Nanobody design against a Lentilactobacillus DUF5082 protein

The site on this DUF5082 domain-containing protein from Lentilactobacillus posed a problem of mixed chemistry. Its largely helical surface placed leucine, valine, isoleucine and phenylalanine among lysines, an arginine and a histidine, so a binder had to cover greasy side chains while accommodating polar neighbors. All structures and binding effects here were computed, not measured, and may be mistaken.

Target sequence: MDVTINQKFEALTNELHQTQAELADTRRELDKVKQNAPKSRRSGEWQKLRKEINEYVNSLDGKTAGRTWALIDAINTVIRFHVNIRNVNQINETNIDEARKTFEALKKIV

Starting nanobody, 118 residues: QVQLQESGGGLVQPGGSLRLSCAASGSTSGIFVMGWYRQVPGKERELVATIFPGNFPIFADSARGRFTISRGNAKNTVYLQMNNLKPEDTAVYYCWSLDLSTGLTPTWGQGTQVTVSS

Predicted starting complex, target first:
């Protein structure tokens, strides 16, 4: 039992370190893409919507049981799927109307 | 088209438990959100619980701490575990789902009666 626990702990620790390294590498590559894409910028449309989502979810005190970020992530996930994008930073003038419709529909079931 | 079938309702004494099930069938690949409403005769439907992608639940105040919601292995099944039931929980419980391919309009089941009485 102690050997199995130690092996599992070491495996989880290694996975955490590898995941942290991959996250750091991914973030570095993302920063390069953002800096080298002069016409690909985060639009004010997403910034406004993100603020509205955060404010709405924070107003639901008690309903989230302290898991505010999990609900925000769930809402963002539904929006990404509906407008067919991988990242909410891809929300722009071409899909913001559909993203907002999705958010308004989700507010009716929270 | 999605169809929802509820089951698990019935008569139970105060303090008892019931587990409601809702199975979705048909074109279910687009379902993102599922949940439960309830309706007492003469009153409007009341949201009970919702489960979002990533298995994130939201509960009405009346249900928090007593009810849990979960998805089944089939992905298109949702359960509502109701514990410590009270007479005020007596209602018809409706399953619903949100499928973004149908324009964000919820699909509703037929409902299952839950009666909490001595």
């Amino acid at each position: 039992m102690d050997v199995t626990i130690n092996q599992k702990f070491e495996a989880l620790t290694n996975e955490l370190h590898q995941t942290q390294a991959e996250l750091a590498d991914t973030r570095r590559e993302l920063d390069k893409v953002k800096q080298n894409a002069p016409k690909s910028r985060r639009s004010g449309e997403w910034q406004k919507l993100r603020k509205e989502i955060n404010e709405y979810v924070n107003s639901l005190d008690g309903k989230t049981a302290g898991r505010t970020w999990a609900l925000i992530d769930a809402i963002n996930t539904v929006i990404r799927f509906h407008v067919n994008i991988r990242n909410v930073n891809q929300i722009n003038e071409t899909n913001i109307d559909e993203a907002r419709k999705t958010f308004e529909a989700l507010k009716k079931i929270v | 088209q999605v169809q929802l079938q509820e089951s698990g309702g019935g008569l139970v004494q105060p303090g008892g438990s019931l587990r409601l099930s809702c199975a979705a069938s048909g074109s279910t690949s687009g379902i993102f959100v599922m949940g439960w409403y309830r309706q007492v005769p003469g009153k409007e439907r009341e949201l009970v619980a919702t489960i979002f992608p990533g298995n994130f639940p939201i509960f009405a105040d009346s249900a928090r701490g007593r009810f849990t919601i979960s998805r089944g292995n089939a992905k298109n099944t949702v359960y509502l575990q109701m514990n410590n039931l009270k007479p005020e929980d007596t209602a018809v419980y409706y399953c619903w789902s949100l499928d973004l391919s149908t324009g964000l309009t919820p699909t509703w089941g037929q409902g299952t009666q839950v009666t909490v009485s001595s």

Numbering ran sequentially along each chain, not by an antibody scheme. At the start, the nanobody's CDR2 loop lay against target Leu71, Ala74, Val78 and Val110, while CDR1 reached Phe81 and CDR3 reached His82. Residues from several parts of the binder surrounded target Ile109. Each design was made from the best so far, called the parent, and compared with it. Every change was in the nanobody.

The first design combined Phe56→Val in CDR2 with Pro106→Tyr in CDR3. Phe56 had rested on target Arg67, Ala70 and Leu71, while Pro106 had no steady partner. Here the changes raised predicted binding greatly, and this design became the parent. Val56 kept Ala70 and Leu71 but gave up Arg67. Tyr106 lay against target Ile109 and hydrogen-bonded to the backbone of Ala105, and binder Leu104 gained target Lys101. The tyrosine's added reach was a plausible cause, though neither change was tested alone.

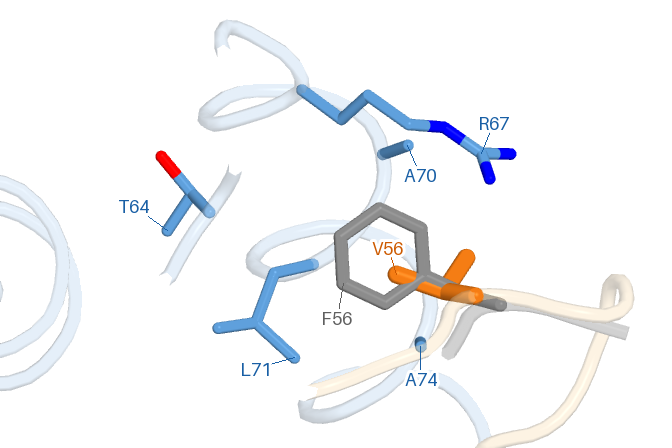
Phe56→Val beside target Arg67, Ala70 and Leu71, with the old side chain gray, the new one orange and target residues blue. These views use one predicted model apiece and draw its polar contacts as dashes; the description keeps to bonds found in a majority of the models.

Leu104→Ser altered a CDR3 residue that sat against target His82, Lys101 and Thr102. Carrying serine, the modelled complex appeared far less stable than the parent's. No reliable placement emerged, so new contacts could not be assigned. Leucine had probably covered the histidine ring and the carbon-rich parts of lysine and threonine, which a short polar side chain could not do.

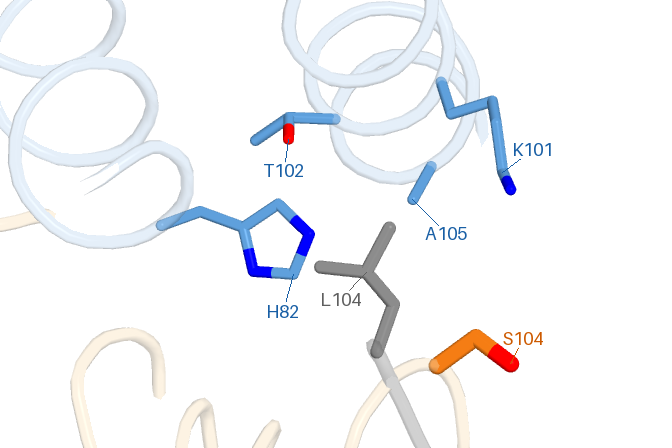
Leu104→Ser with target His82, Lys101, Thr102 and Ala105.

The next design joined Phe52→Tyr and Asn55→Tyr in CDR2 with Leu104→Phe. Phe52 had touched target Leu71, Ala74 and Val110, the backbone of Asn55 had hydrogen-bonded to Arg67, and Leu104 had occupied its patch by His82. The resulting complex was predicted to be far looser than the parent's, and its arrangement was uncertain. A hydroxyl among nonpolar neighbors or crowding by the new rings could each have been responsible.

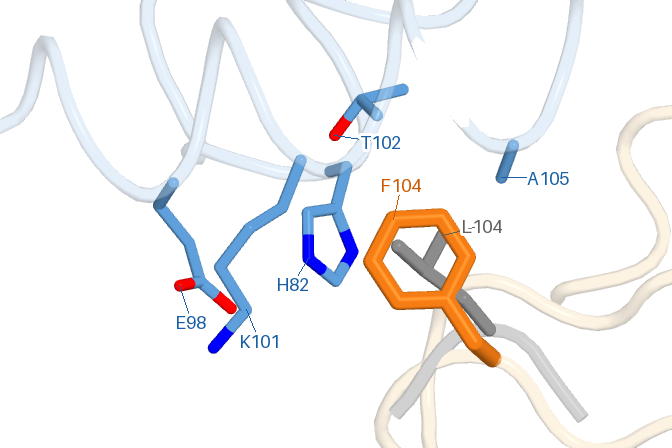
Leu104→Phe with target His82, Glu98, Lys101 and Thr102.

Val56→Gly and Leu104→Asn replaced side chains that touched target Ala70 and Leu71, and His82, Lys101 and Thr102, respectively. The model said the pair weakened the interface severely, and it settled on no clear binding geometry. Glycine had no side chain to offer and asparagine was polar, so nonpolar contact was probably lost in both loops.

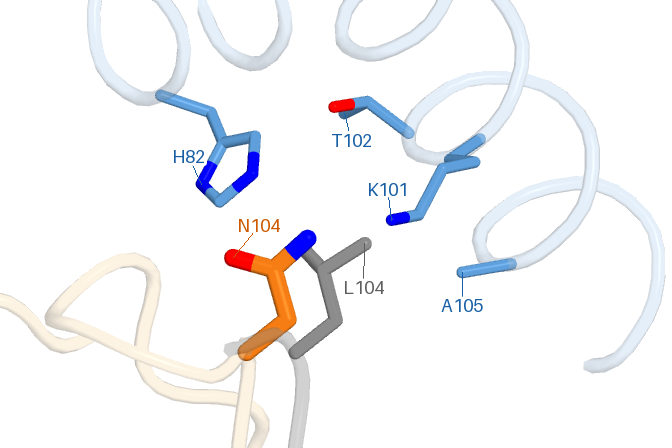
Leu104→Asn with target His82, Lys101, Thr102 and Ala105.

Phe52→Gly removed the ring lying on target Leu71, Ala74 and Val110, and came with Gly103→Ser at a CDR3 position that only grazed His82. Together they badly impaired predicted binding. The nanobody could not be positioned with confidence. A hollow left by the ring seemed the likelier cause, although serine might also have restricted the CDR3 backbone.

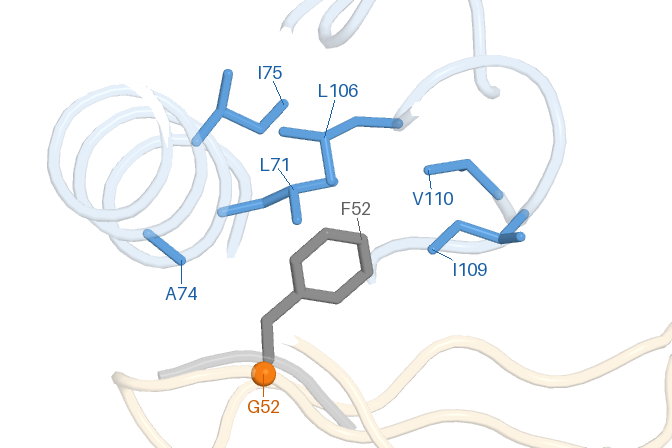
Phe52→Gly with target Leu71, Ala74, Ile109 and Val110.

Phe52→Trp and Ile58→Phe enlarged two CDR2 side chains that shared target Leu71 and Val110. Phe52 had also touched Ala74, and Ile58 had touched Lys63 and Thr64. Here predicted binding fell sharply. Trp52 kept the old partners and added target Ile75, Leu106 and Ile109, but Phe58 lost Thr64 and Leu71. Binder Thr50 also lost its contact with Ile109, including a hydrogen bond to that residue's backbone. The larger rings may have gained reach at the expense of the surrounding fit.

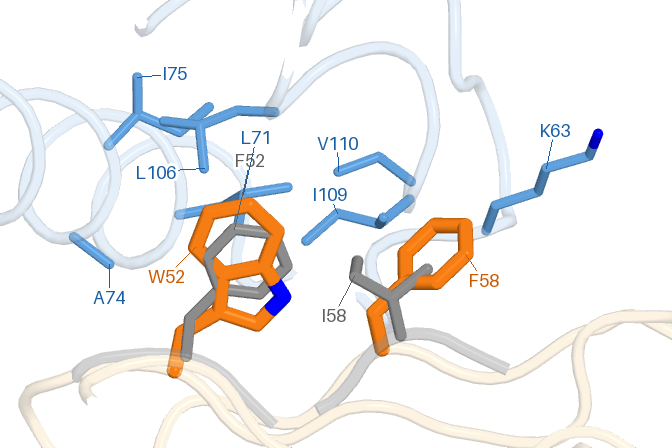
Phe52→Trp and Ile58→Phe with target Lys63, Leu71, Ile75, Ile109 and Val110.

Another design carried Phe52→Pro, Phe59→Val and Tyr106→Phe. In the parent, Phe52 covered the patch around target Leu71, Phe59 brushed Lys63, and Tyr106 met Ile109 and the backbone of Ala105. With these changes, the modelled complex appeared much less stable, and no dependable structure was obtained. Proline probably underfilled the ring's space and may have bent CDR2, while the effect of losing the tyrosine hydroxyl could not be separated out.

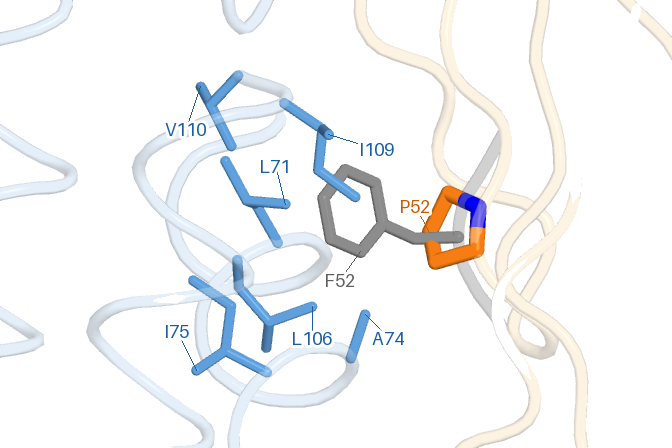
Phe52→Pro with target Leu71, Ala74, Ile109 and Val110.

Phe32→Tyr in CDR1 was combined with Pro57→Leu in CDR2 and Leu104→Glu. Phe32 had leaned on target Phe81, Pro57 had lightly touched Lys63 and Arg67, and Leu104 had met His82, Lys101 and Thr102. This complex was predicted to be much looser than the parent's, with its contacts unresolved. Glutamate might have paired with Lys101, but charge probably substituted poorly for leucine's nonpolar surface. The other changes could also have contributed.

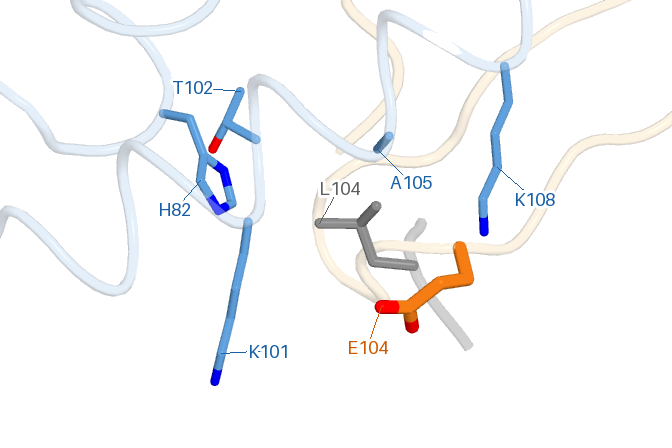
Leu104→Glu with target His82, Lys101, Thr102 and Lys108.

Phe52→Ser, Gly54→Arg and Ile58→Ala all fell within CDR2. Phe52 and Ile58 had jointly covered target Leu71 and Val110, and Gly54 had skimmed Arg67. According to the model, the combination greatly weakened the interface, and no trustworthy placement resulted. Shrinking both hydrophobic side chains probably uncovered the patch, and the new arginine may have been repelled by target Arg67.

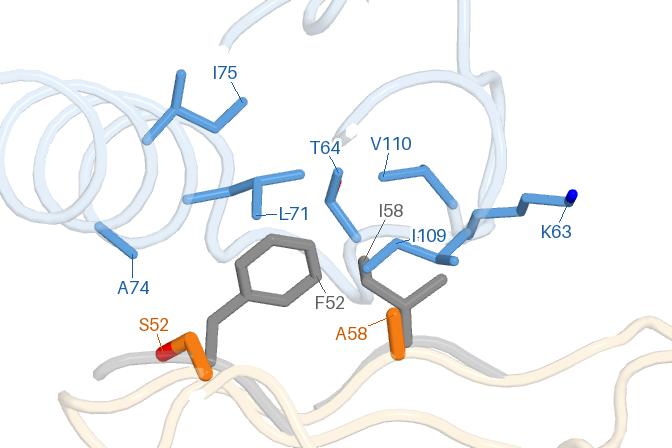
Phe52→Ser and Ile58→Ala with target Lys63, Leu71, Ala74 and Val110.

Gly103→Val added bulk where the binder just reached target His82, while Tyr106→Pro restored the starting residue in place of a ring that contacted Ile109 and the Ala105 backbone. The pair cut predicted binding heavily. Val103 did settle against His82, but binder Leu104 lost that histidine, binder Leu100 lost target Val78, and Pro106 found no lasting partner. The result fitted a useful role for Tyr106, though valine may also have displaced the loop.

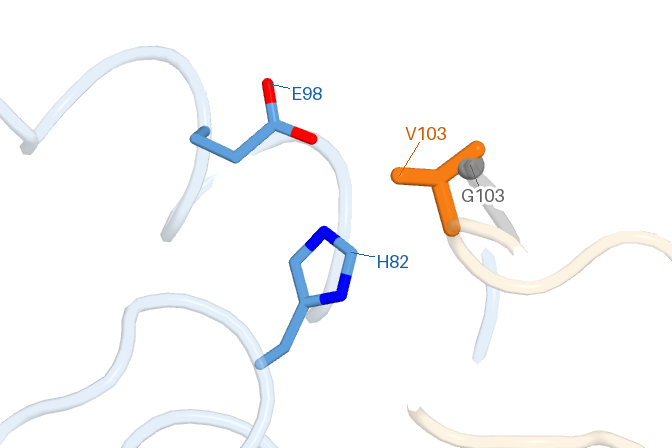
Gly103→Val with target His82 and Glu98.

Phe52→Val was tried alone, at the position facing target Leu71, Ala74 and Val110. Here predicted binding dropped steeply, and the model gave no firm arrangement for the complex. This isolated position 52 and showed that nonpolar character was insufficient in the predictions. The patch apparently needed the reach and flat shape of the phenyl ring.

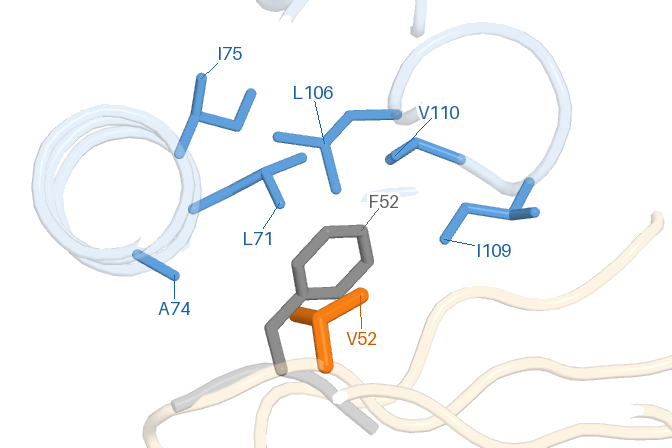
Phe52→Val with target Leu71, Ala74, Ile109 and Val110.

Leu104→Arg put a long, positive side chain where leucine had touched target His82, Lys101 and Thr102. Carrying arginine, the modelled complex appeared less stable than the parent's. Arg104 formed a salt bridge with target Glu98 and lay along Lys101 and Ala105, while binder Leu100 picked up His82. However, arginine left His82 and Thr102 and brought its charge close to that of Lys101. Those costs probably outweighed the salt bridge.

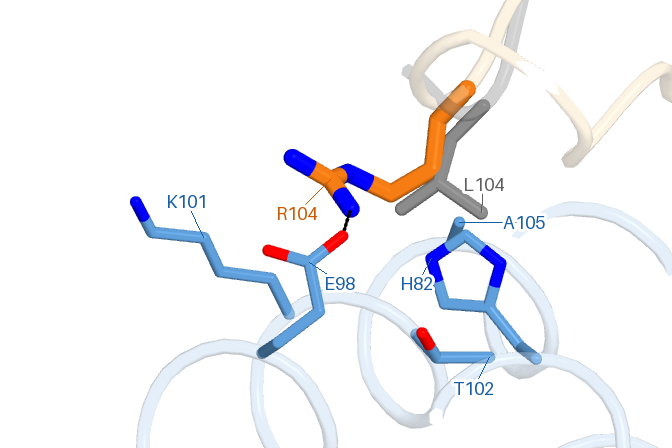
Leu104→Arg with target His82, Glu98, Lys101 and Ala105.

Ile31→Phe in CDR1 accompanied Leu100→Pro and Thr102→Arg in CDR3. Binder Ile31 and Thr102 had no steady contact with the target, whereas Leu100 touched Val78 and hydrogen-bonded through its backbone to His82. The complex was predicted to be tighter, and this design became the parent. Pro100 kept those interactions and also nestled against target Phe81 and His82. Phe31 and Arg102 made no steady contacts, and Tyr106 lost its hydrogen bond to target Ala105. Proline's compact ring may have fitted better and stiffened the loop, but its share of the gain was not isolated.

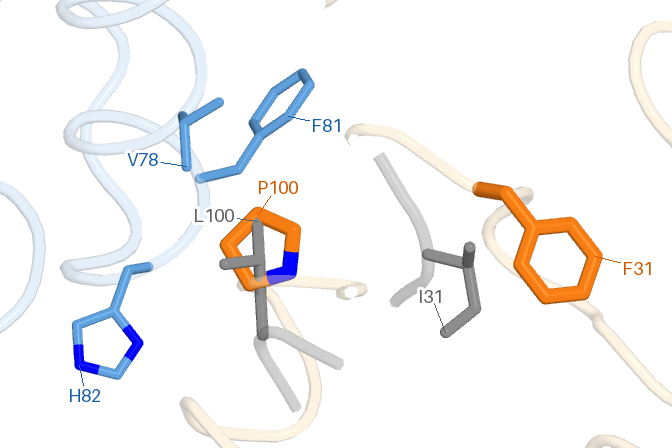
Leu100→Pro and Ile31→Phe with target Val78, Phe81 and His82.

Val33→Arg changed a small CDR1 side chain that rested on target Ile109. The model said this weakened the interface drastically, and the binding geometry became uncertain. A long, charged side chain probably had neither room nor a compensating partner in this nonpolar spot.

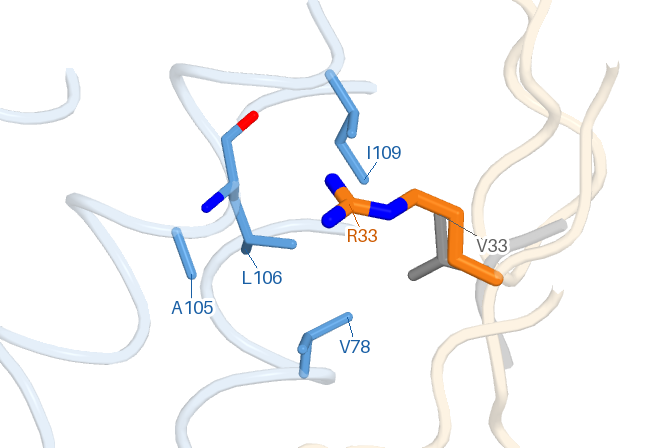
Val33→Arg with target Val78, Ala105, Leu106 and Ile109.

Thr50→Tyr and Val56→Tyr in CDR2 were tried with Leu104→Gln. Thr50 had touched target Ile109 and hydrogen-bonded to its backbone, Val56 had met Ala70 and Leu71, and Leu104 had held its place by His82. The set strongly impaired predicted binding and gave no credible placement. Tyrosine was probably too long to reproduce threonine's close hydrogen bond, and glutamine again made position 104 polar, but blame could not be apportioned.

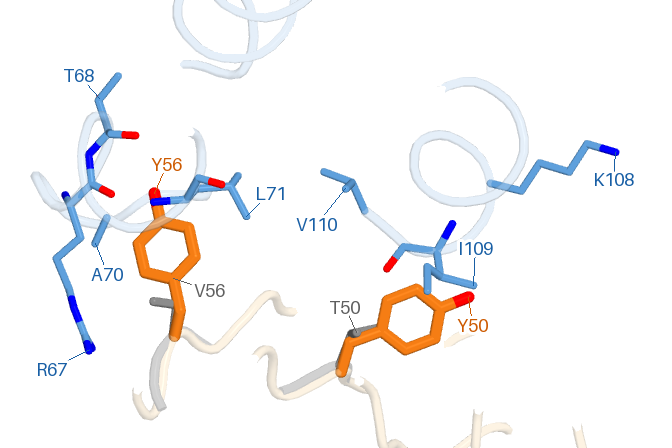
Val56→Tyr and Thr50→Tyr with target Ala70, Leu71, Ile109 and Val110.

Thr28→Ile altered a CDR1 residue with no steady target contact. Here the change raised predicted binding, and it was kept. Ile28 made no steady contact either, although binder Val33 gained target Val78. The contacts did not directly explain the improvement, which may have come from a shift in CDR1.

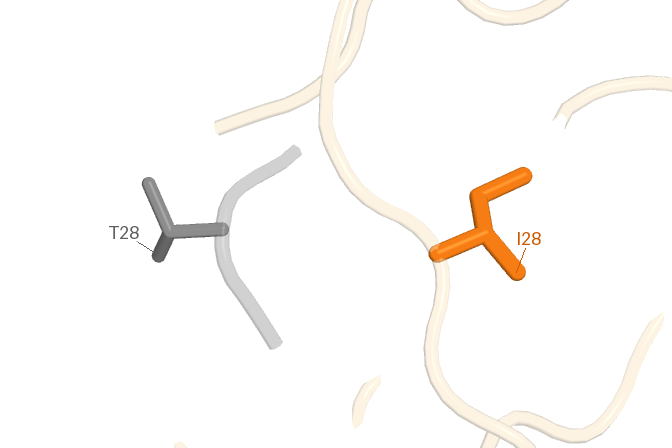
Thr28→Ile, with no target residue close enough to be drawn.

That design was the best overall and was predicted to bind far better than the start. It carried Thr28→Ile, Ile31→Phe, Phe56→Val, Leu100→Pro, Thr102→Arg and Pro106→Tyr. In its confidently modelled interface, Phe31 now rested on target Phe81.

Final sequence: QVQLQESGGGLVQPGGSLRLSCAASGSISGFFVMGWYRQVPGKERELVATIFPGNVPIFADSARGRFTISRGNAKNTVYLQMNNLKPEDTAVYYCWSLDPSRGLTYTWGQGTQVTVSS

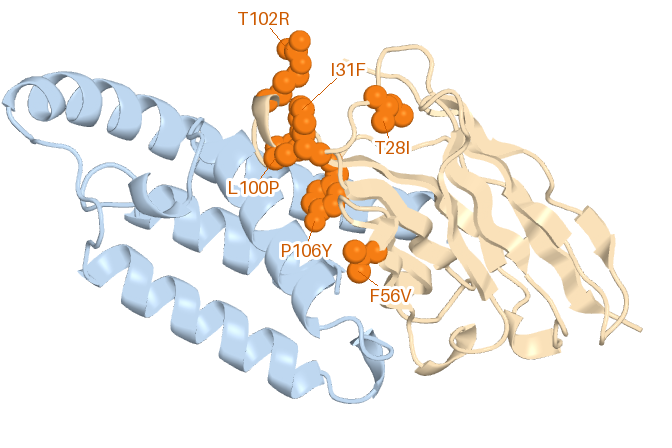
The whole final complex, with the target pale blue, the binder pale orange and side chains that differ from the start as orange spheres.

The predictions favored closely fitted nonpolar side chains for this target. In CDR2, that meant phenylalanine at 52 against target Leu71, Ala74 and Val110, supported by Pro53, Val56 and Ile58. Target Ile109 was best served by a small nonpolar residue at binder position 33, with Leu47, Trp96 and Tyr106 around it and Thr50 hydrogen-bonding to its backbone. In CDR3, the favored residues were Pro100 against target Val78, Phe81 and His82, and Leu104 against His82, Lys101 and Thr102. The support was firmest for Phe52, Val33 and Leu104, each of which was changed alone.

The predictions argued against shrinking position 52, putting arginine at 33, or putting a polar or charged residue at 104, even one that formed a salt bridge. With less certainty, they also disfavored larger aromatic rings at 50, 52 and 58, where extra bulk risked disturbing contacts already in place.